# Substitutions in a nanobody against a molybdopterin synthase sulfur carrier subunit

The surface this nanobody covers is built from β-strands and adjoining loops, where aromatic and aliphatic side chains lie among polar groups and accessible backbone. It belongs to a molybdopterin synthase sulfur carrier subunit from Bacteroidota. All structures here are computed, and every binding outcome is a prediction drawn from a modeled interface, not a measurement.

Target: MKIHAFGAAKDITGSSLIDFPVEETFVKVKDLKSLLYAKYPDLTNLPSLAISVNLFYASEDTMVNKHDEVALIPPVSGG

Starting nanobody: QVQLVESGGGLVQAGGSLKVSCAASGRTSSIYVMAWFRQAPGKEREFVSGILRSGIARYADSVKGRFTISRDNTKNTVSLQMDSLKPEDTAVYYCAAAGRYVPDGLIPEYYDYWGQGTQVTVSS

Backbone model:
């Protein structure tokens, strides 16, 4: 799936756009975050990390298709 | 540079249907996201529907199931089919576009290009 990283999340991933392959056709946002934290441990240092799926903020239980576009949205301003 | 021109607005009875279209011209290969916003008198501009280059579409809750967005990347057009129209759908409908993924599709400030708008009026 395509993952767009913004702000501090982009600094941690090293790129504004990442191809992040997943084996499952669908994955919950919470499980996707766990996979991302495993690859990019420093994401856990952010006070929060919001997930956008195809232009909309998503809840932890939102199902994501492996071909969806996802965004990693840290809090505005560092605090 | 991208230019957007809307068409297809008009007056329709409640329960009726209308299709609005948006034609993009200029450097259209840079367009990643296209969207429809609307603004009723005295209200803020609000998101209606958006569509990614891939064809993946999203809708505001108030129009879901009634409106259908479609995109033709070869013609650089986006259309919004509006069925089961209600008086509260009355607004100026604006086409918008962005050259990259938009982190929050609901926020008008993330969109780089805007059309002039087309009036849709739904009478009861």

Numbering runs sequentially along each chain, not by an antibody scheme. Substitutions are in the nanobody, whose binding loops are CDR1, CDR2 and CDR3. Each round modifies the best design so far and is compared with it.

## Round 1: p.Leu52Ile

Leu52, in CDR2, rests against target Asn54, Leu55 and Glu69. The substitution is predicted to be neutral and is not kept. Isoleucine reaches the same residues, presumably because it offers equal hydrophobic bulk with different branching.

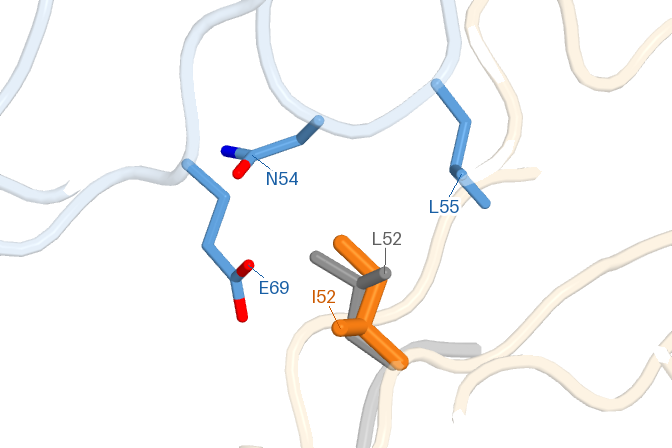
p.Leu52Ile beside target Asn54, Leu55 and Glu69, with the old side chain gray, the new one orange and target residues blue. Here and below, any dashes link polar atoms that lie close in one sampled model; the text goes by what most predictions agree on, which may be fewer bonds.

## Round 2: p.Tyr32Asp/p.Asp104Ser

Tyr32 in CDR1 packs against target Glu69 and hydrogen-bonds to it, while Asp104 in CDR3 touches target Tyr57. Predicted binding is essentially unchanged, and the starting design stays.

Ser104 still meets Tyr57, but Asp32 has no lasting target contact. The binder's Tyr101 also loses hydrogen bonds to target Ser52 and the Asn54 backbone, along with its packing against Ala71. The contacts do not explain why these losses cost so little.

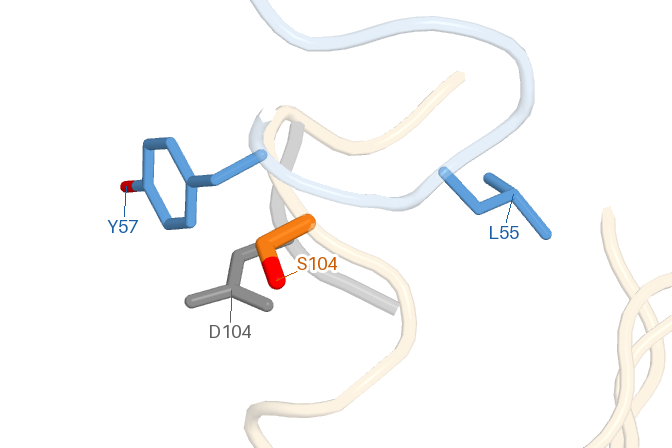
p.Asp104Ser with target Leu55 and Tyr57.

## Round 3: p.Tyr32Ser/p.Gly105Thr

Tyr32, the partner of target Glu69, now changes together with CDR3 Gly105, which forms a backbone-to-backbone hydrogen bond with target Leu55. The variant is predicted to bind far worse, and no reliable complex emerges. Since the previous round tolerates losing Tyr32, branched threonine may be crowding the backbone pairing, though neither substitution is isolated.

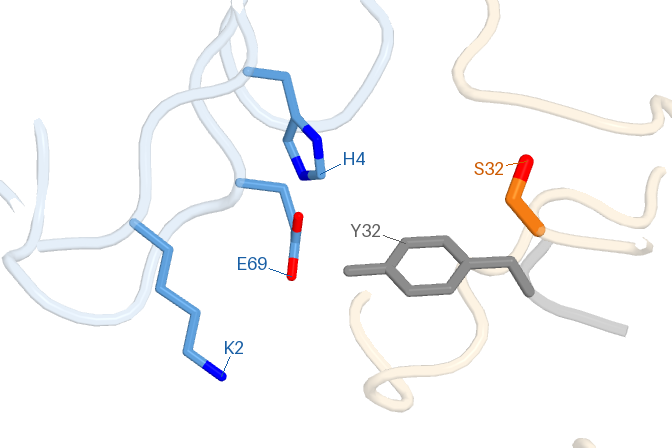
p.Tyr32Ser with target Lys2, His4 and Glu69.

## Round 4: p.Tyr101Asn

Tyr101 in CDR3 lies against target His4, Phe6, Leu55, Glu69 and Ala71, and hydrogen-bonds to Ser52 and the backbone of Asn54 and Leu55. Asparagine here is predicted to be strongly deleterious, leaving the binding mode uncertain. An amide can form hydrogen bonds, but probably lacks the reach and broad face needed to fill this site.

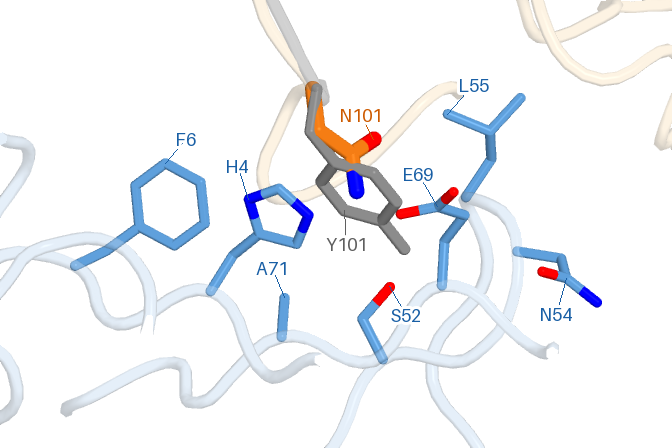
p.Tyr101Asn among target His4, Phe6, Ser52, Asn54, Leu55, Glu69 and Ala71.

## Round 5: p.Leu52Gly

This substitution removes the CDR2 side chain that covers target Asn54, Leu55 and Glu69. The design is predicted to bind worse and cannot be placed with confidence. Glycine likely leaves a gap that leucine or isoleucine would fill, and may also loosen the loop.

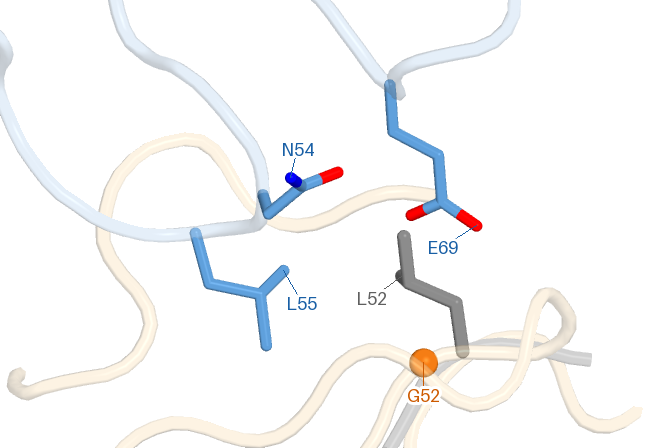
p.Leu52Gly with target Asn54, Leu55 and Glu69.

## Round 6: p.Leu52Ile/p.Arg53Tyr

Leu52 contacts target Asn54, Leu55 and Glu69, whereas its CDR2 neighbor Arg53 has no persistent partner. The pair is predicted to be neutral, and neither is retained. Ile52 preserves the packing and Tyr53 stays clear of the target, which may be why exchanging a charge for a ring matters little.

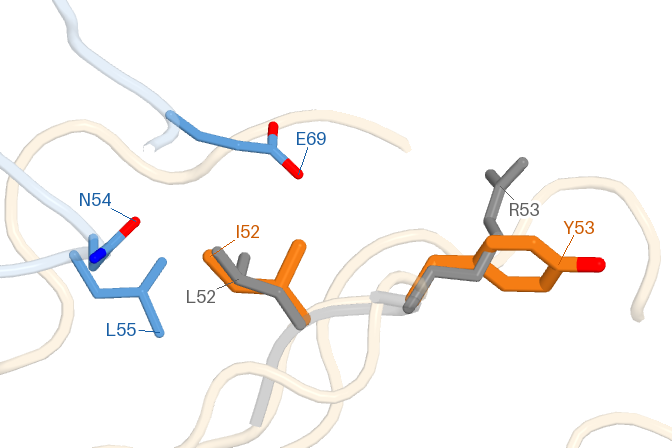
p.Leu52Ile/p.Arg53Tyr near target Asn54, Leu55 and Glu69.

## Round 7: p.Val102Leu/p.Pro103Gly

In CDR3, Val102 grazes target Leu55, while Pro103 packs against Phe6 and Ile73 and hydrogen-bonds through its backbone to Ser52. Predicted binding falls sharply, with no dependable pose. Glycine gives up proline's nonpolar ring and rigidity, a plausible cause, although the larger Leu102 may contribute.

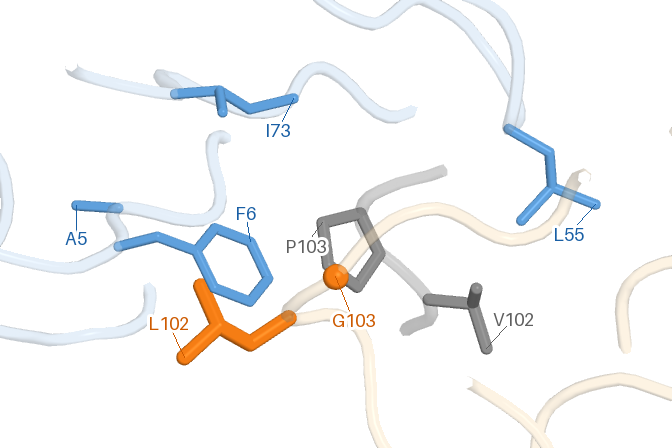
p.Val102Leu/p.Pro103Gly, laid onto the earlier design's pose, with target Ala5, Phe6, Leu55 and Ile73.

## Round 8: p.Ile51Val

Ile51 in CDR2 makes no sustained contact with the target. Shortening it is predicted to be neutral, so the starting design remains. Val51 only brushes target Leu55, and this conservative change seems too peripheral to matter.

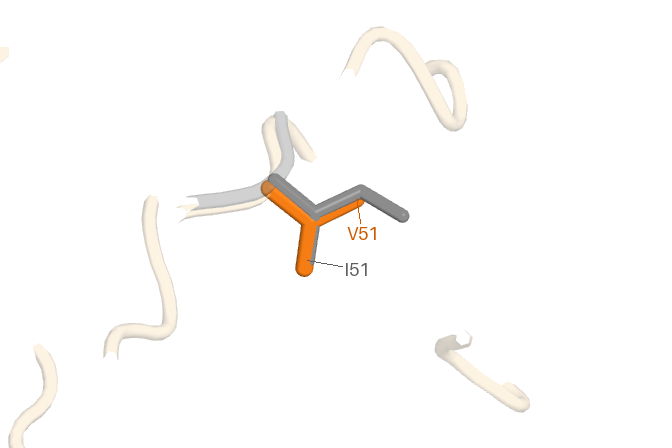
p.Ile51Val, with no target residue close enough to be drawn.

## Round 9: p.Arg58Lys

Arg58 in CDR2 hydrogen-bonds to the backbone of target Val53 and Asn54 and lies against Asn54 and Phe56. With lysine, the design is predicted to bind worse. The packing and positive charge survive, but the hydrogen bonds disappear. This suggests that arginine's flat guanidinium group, with its spread of donors, provides something charge alone cannot.

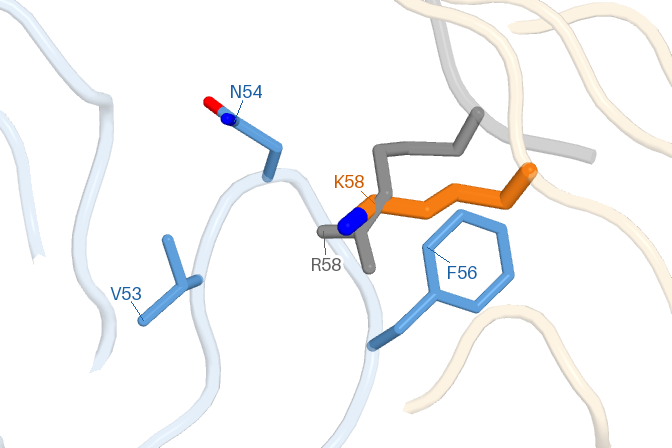
p.Arg58Lys with target Val53, Asn54 and Phe56.

## Round 10: p.Tyr59Arg/p.Tyr101Ser

CDR2 Tyr59 only skims target Phe56, while Tyr101 spans the site between His4, Phe6 and Leu55. Together the substitutions are predicted to be highly deleterious, and the complex is poorly defined. Serine retains a hydroxyl without the ring that positions it. That loss would fit round 4, but an effect of Arg59 cannot be excluded.

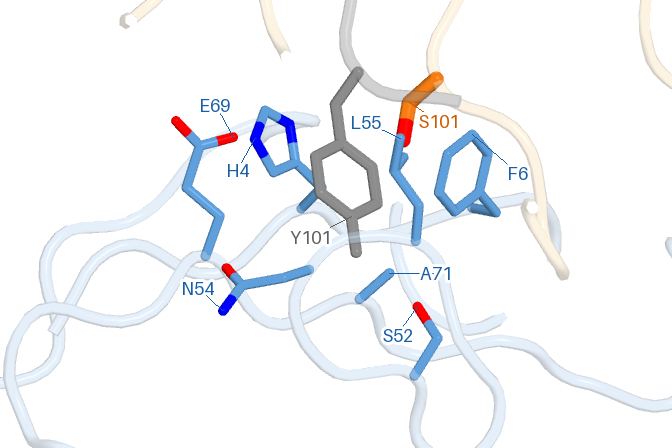
p.Tyr101Ser among target His4, Phe6, Ser52, Asn54, Leu55, Glu69 and Ala71.

## Round 11: p.Arg58Gln/p.Tyr101Ile

Arg58 and Tyr101 both hydrogen-bond to the target backbone around Asn54, and they pack against Phe56 and Leu55, respectively. The variant is predicted to bind worse and has no trustworthy pose. Glutamine is shorter than arginine and isoleucine has no hydroxyl, so either could disrupt these bonds. Without contacts to inspect, it is unclear why the decline is milder than in rounds 4 and 10.

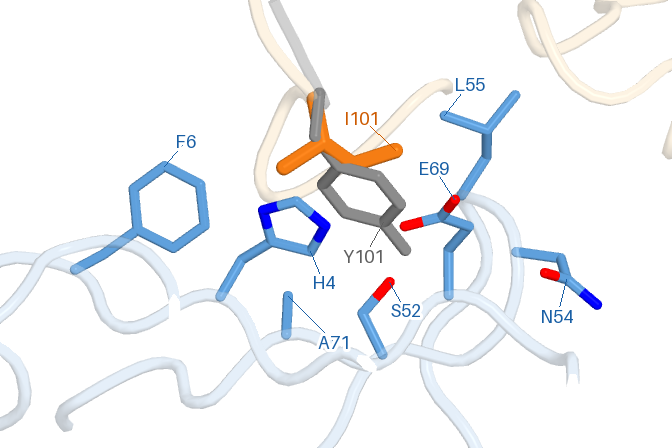
p.Tyr101Ile among target His4, Phe6, Ser52, Asn54, Leu55, Glu69 and Ala71.

## Round 12: p.Tyr32Glu

Here the CDR1 tyrosine that packs and hydrogen-bonds with target Glu69 is replaced alone. The prediction is deleterious, and Glu32 makes no stable target contact. Losing the ring and placing an acid near Glu69 could both be costly. Yet Asp32 is tolerated alongside Ser104 in round 2, so neither explanation is sufficient by itself.

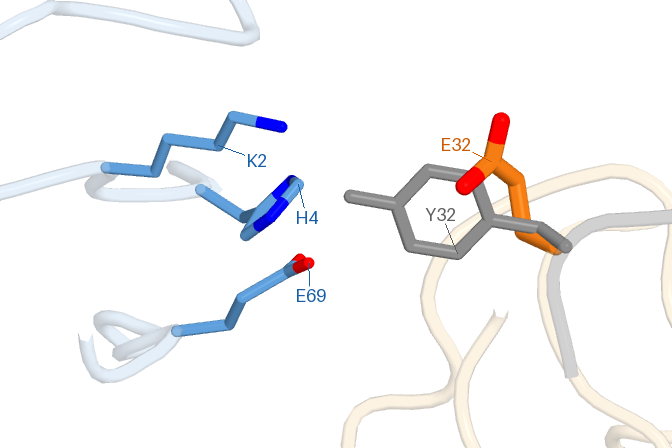
p.Tyr32Glu with target Lys2, His4 and Glu69.

## Round 13: p.Gly105Tyr/p.Leu106Phe

Gly105 pairs with the backbone of target Leu55, and Leu106, next along CDR3, leans on Phe56. The design is predicted to bind much worse, with no convincing arrangement of the two proteins. The added rings may be too bulky where the backbones approach, echoing Thr105, though their separate effects are unknown.

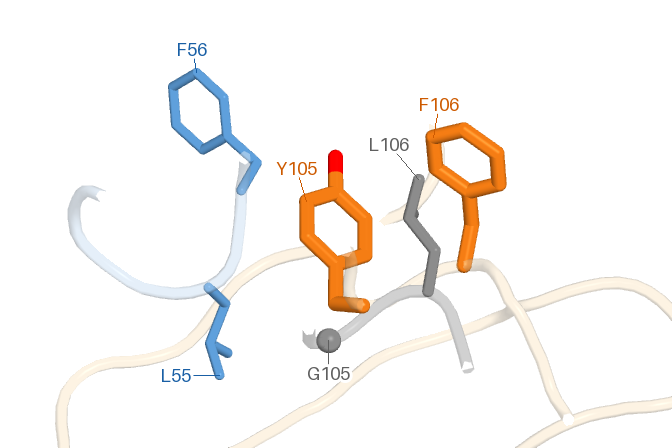
p.Gly105Tyr/p.Leu106Phe with target Leu55 and Phe56.

## Round 14: p.Ile56Tyr/p.Tyr101Arg

Ile56 in CDR2 touches target Asn54, and Tyr101 occupies the site lined by His4, Phe6, Leu55, Glu69 and Ala71. A large loss of binding is predicted, and the pose becomes unreliable. Arginine is long enough, but its flexible, charged side chain may suit this partly nonpolar site poorly. Tyr56 could share responsibility.

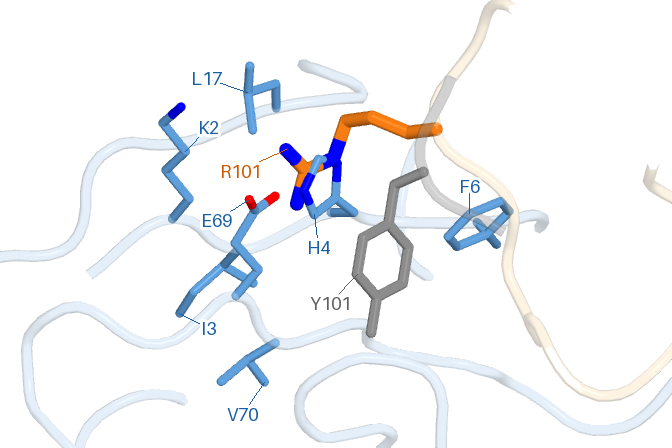
p.Tyr101Arg, laid onto the earlier design's pose, with target Lys2, Ile3, His4, Phe6, Leu17, Glu69 and Val70.

## Round 15: p.Tyr101Val

Valine replaces the CDR3 ring that packs against target Phe6 and Leu55 and hydrogen-bonds around Ser52. It is predicted to be severely deleterious, and no credible complex forms. With both polar asparagine and nonpolar valine faring poorly alone, the site appears to need tyrosine's combination of size, flatness and a polar tip.

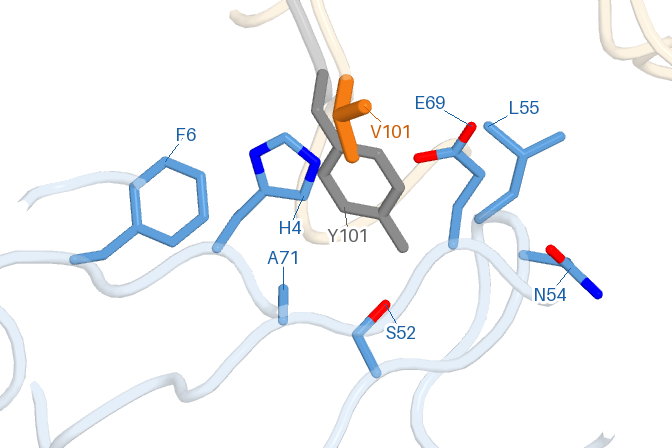
p.Tyr101Val among target His4, Phe6, Ser52, Asn54, Leu55, Glu69 and Ala71.

## Round 16: p.Ile31Thr/p.Leu52Ile

Ile31 in CDR1 has no regular target contact, while Leu52 covers target Asn54, Leu55 and Glu69. This pair is predicted to bind far better and becomes the best design so far.

Thr31 also stays off the target, and Ile52 keeps Leu55 and Glu69 while leaving Asn54. Elsewhere, binder Ser54 gains a hydrogen bond to target Glu69, and Tyr101 now packs against target Ser52. Since Ile52 alone is predicted to be neutral, Thr31 or the combination may act indirectly by resettling the loops. Thr31 is not tested alone.

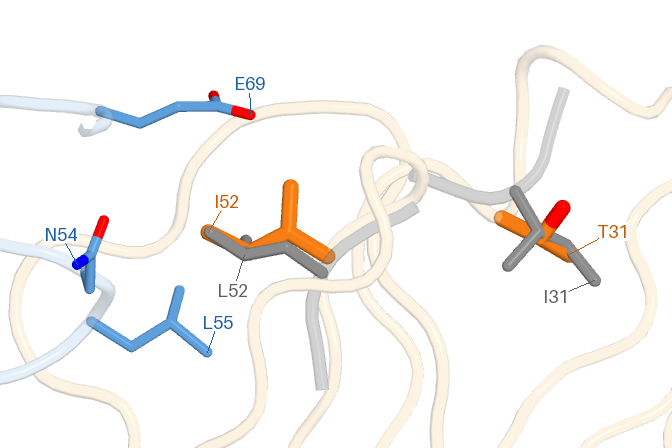
p.Ile31Thr/p.Leu52Ile, with target Asn54, Leu55 and Glu69 drawn.

## Round 17: p.Ile52Leu/p.Val102Pro

In the updated design, Ile52 packs against target Leu55 and Glu69, and Val102 lightly touches Ser52 and Leu55. The variant is predicted to bind far worse, so both residues stay as they were.

Leu52 keeps the same partners and Pro102 meets Leu55. However, binder Ser54 loses its bond to Glu69, and Tyr101 trades packing against target Phe6 and Ser52 for Asn54. Proline may distort the backbone beside Tyr101, or Thr31 may need Ile52; this round cannot distinguish the two.

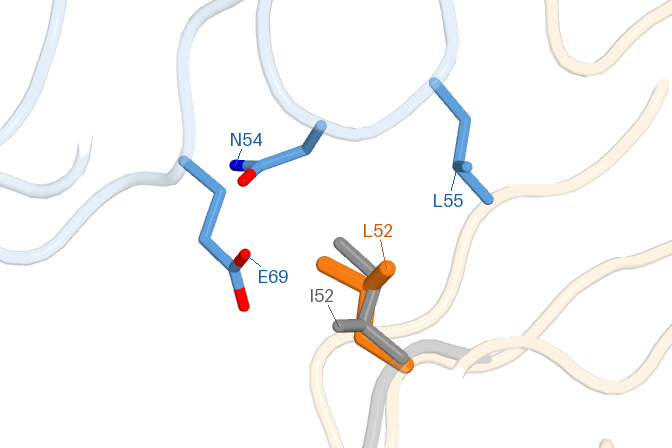
p.Ile52Leu with target Asn54, Leu55 and Glu69.

## Round 18: p.Gly105Ala

A methyl group is added to Gly105, whose contact with the target is its backbone hydrogen bond to Leu55. The substitution is predicted to be beneficial and is carried forward.

Ala105 preserves that bond and adds packing against target Leu55 and Phe56. Binder Arg100 also reaches target Phe6, and Pro103 reaches Tyr57. The methyl seems to fill a small nonpolar space where threonine and tyrosine may be too large, and it could also steady the loop.

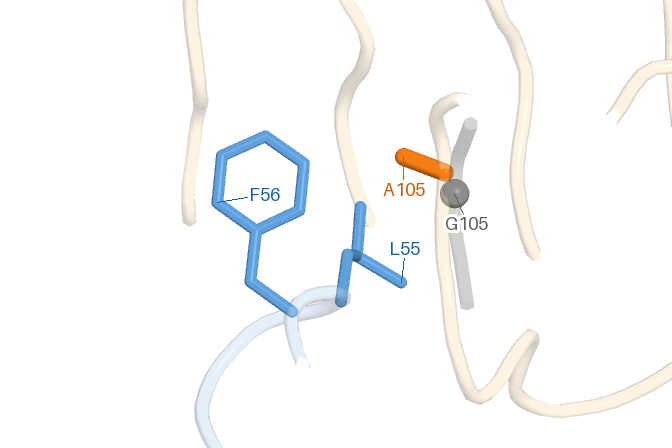
p.Gly105Ala with target Leu55 and Phe56.

## What the target wants from a binder

The best design overall carries p.Ile31Thr/p.Leu52Ile/p.Gly105Ala. It has a confidently modeled interface and is predicted to bind far better than the starting nanobody.

Final nanobody: QVQLVESGGGLVQAGGSLKVSCAASGRTSSTYVMAWFRQAPGKEREFVSGIIRSGIARYADSVKGRFTISRDNTKNTVSLQMDSLKPEDTAVYYCAAAGRYVPDALIPEYYDYWGQGTQVTVSS

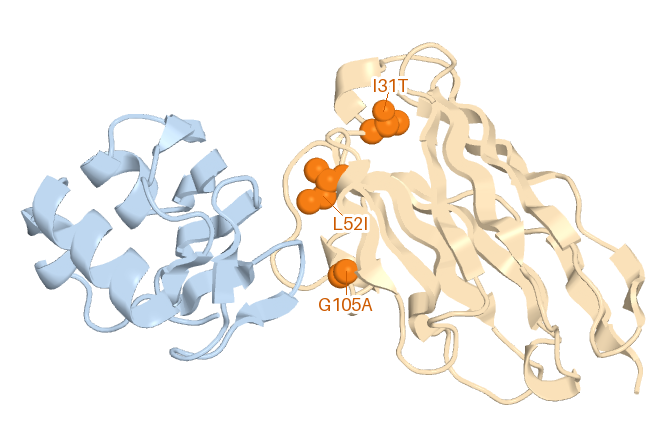
The whole final complex, with the target pale blue, the binder pale orange and the side chains that differ from the start as orange spheres.

The predictions favor a CDR3 anchored by Tyr101, with its ring among target His4, Phe6, Leu55 and Ala71 and hydrogen bonds to Ser52 and nearby backbone. They favor alanine at binder position 105, which adds packing while preserving the backbone pairing with Leu55. Pro103 against target Tyr57 and Ile73, and Leu106 against Phe56, complete this region, although neither is varied alone.

In CDR2, the models prefer Arg58 for bonding to the backbone of target Val53 and Asn54, and an aliphatic side chain at position 52 over Leu55, best as Ile52 together with Thr31 in CDR1. Binder Tyr32 and Ser54 supply hydrogen bonds to target Glu69, with Tyr32 also bonding to His4. Binder positions 51 and 53 tolerate the changes tried.

The predictions argue against replacing Tyr101 or Arg58, and against glycine at 52 or glutamate at 32. With less certainty, because the evidence comes from paired substitutions, they also discourage altering Val102 or Pro103 and placing anything bulkier than alanine at 105.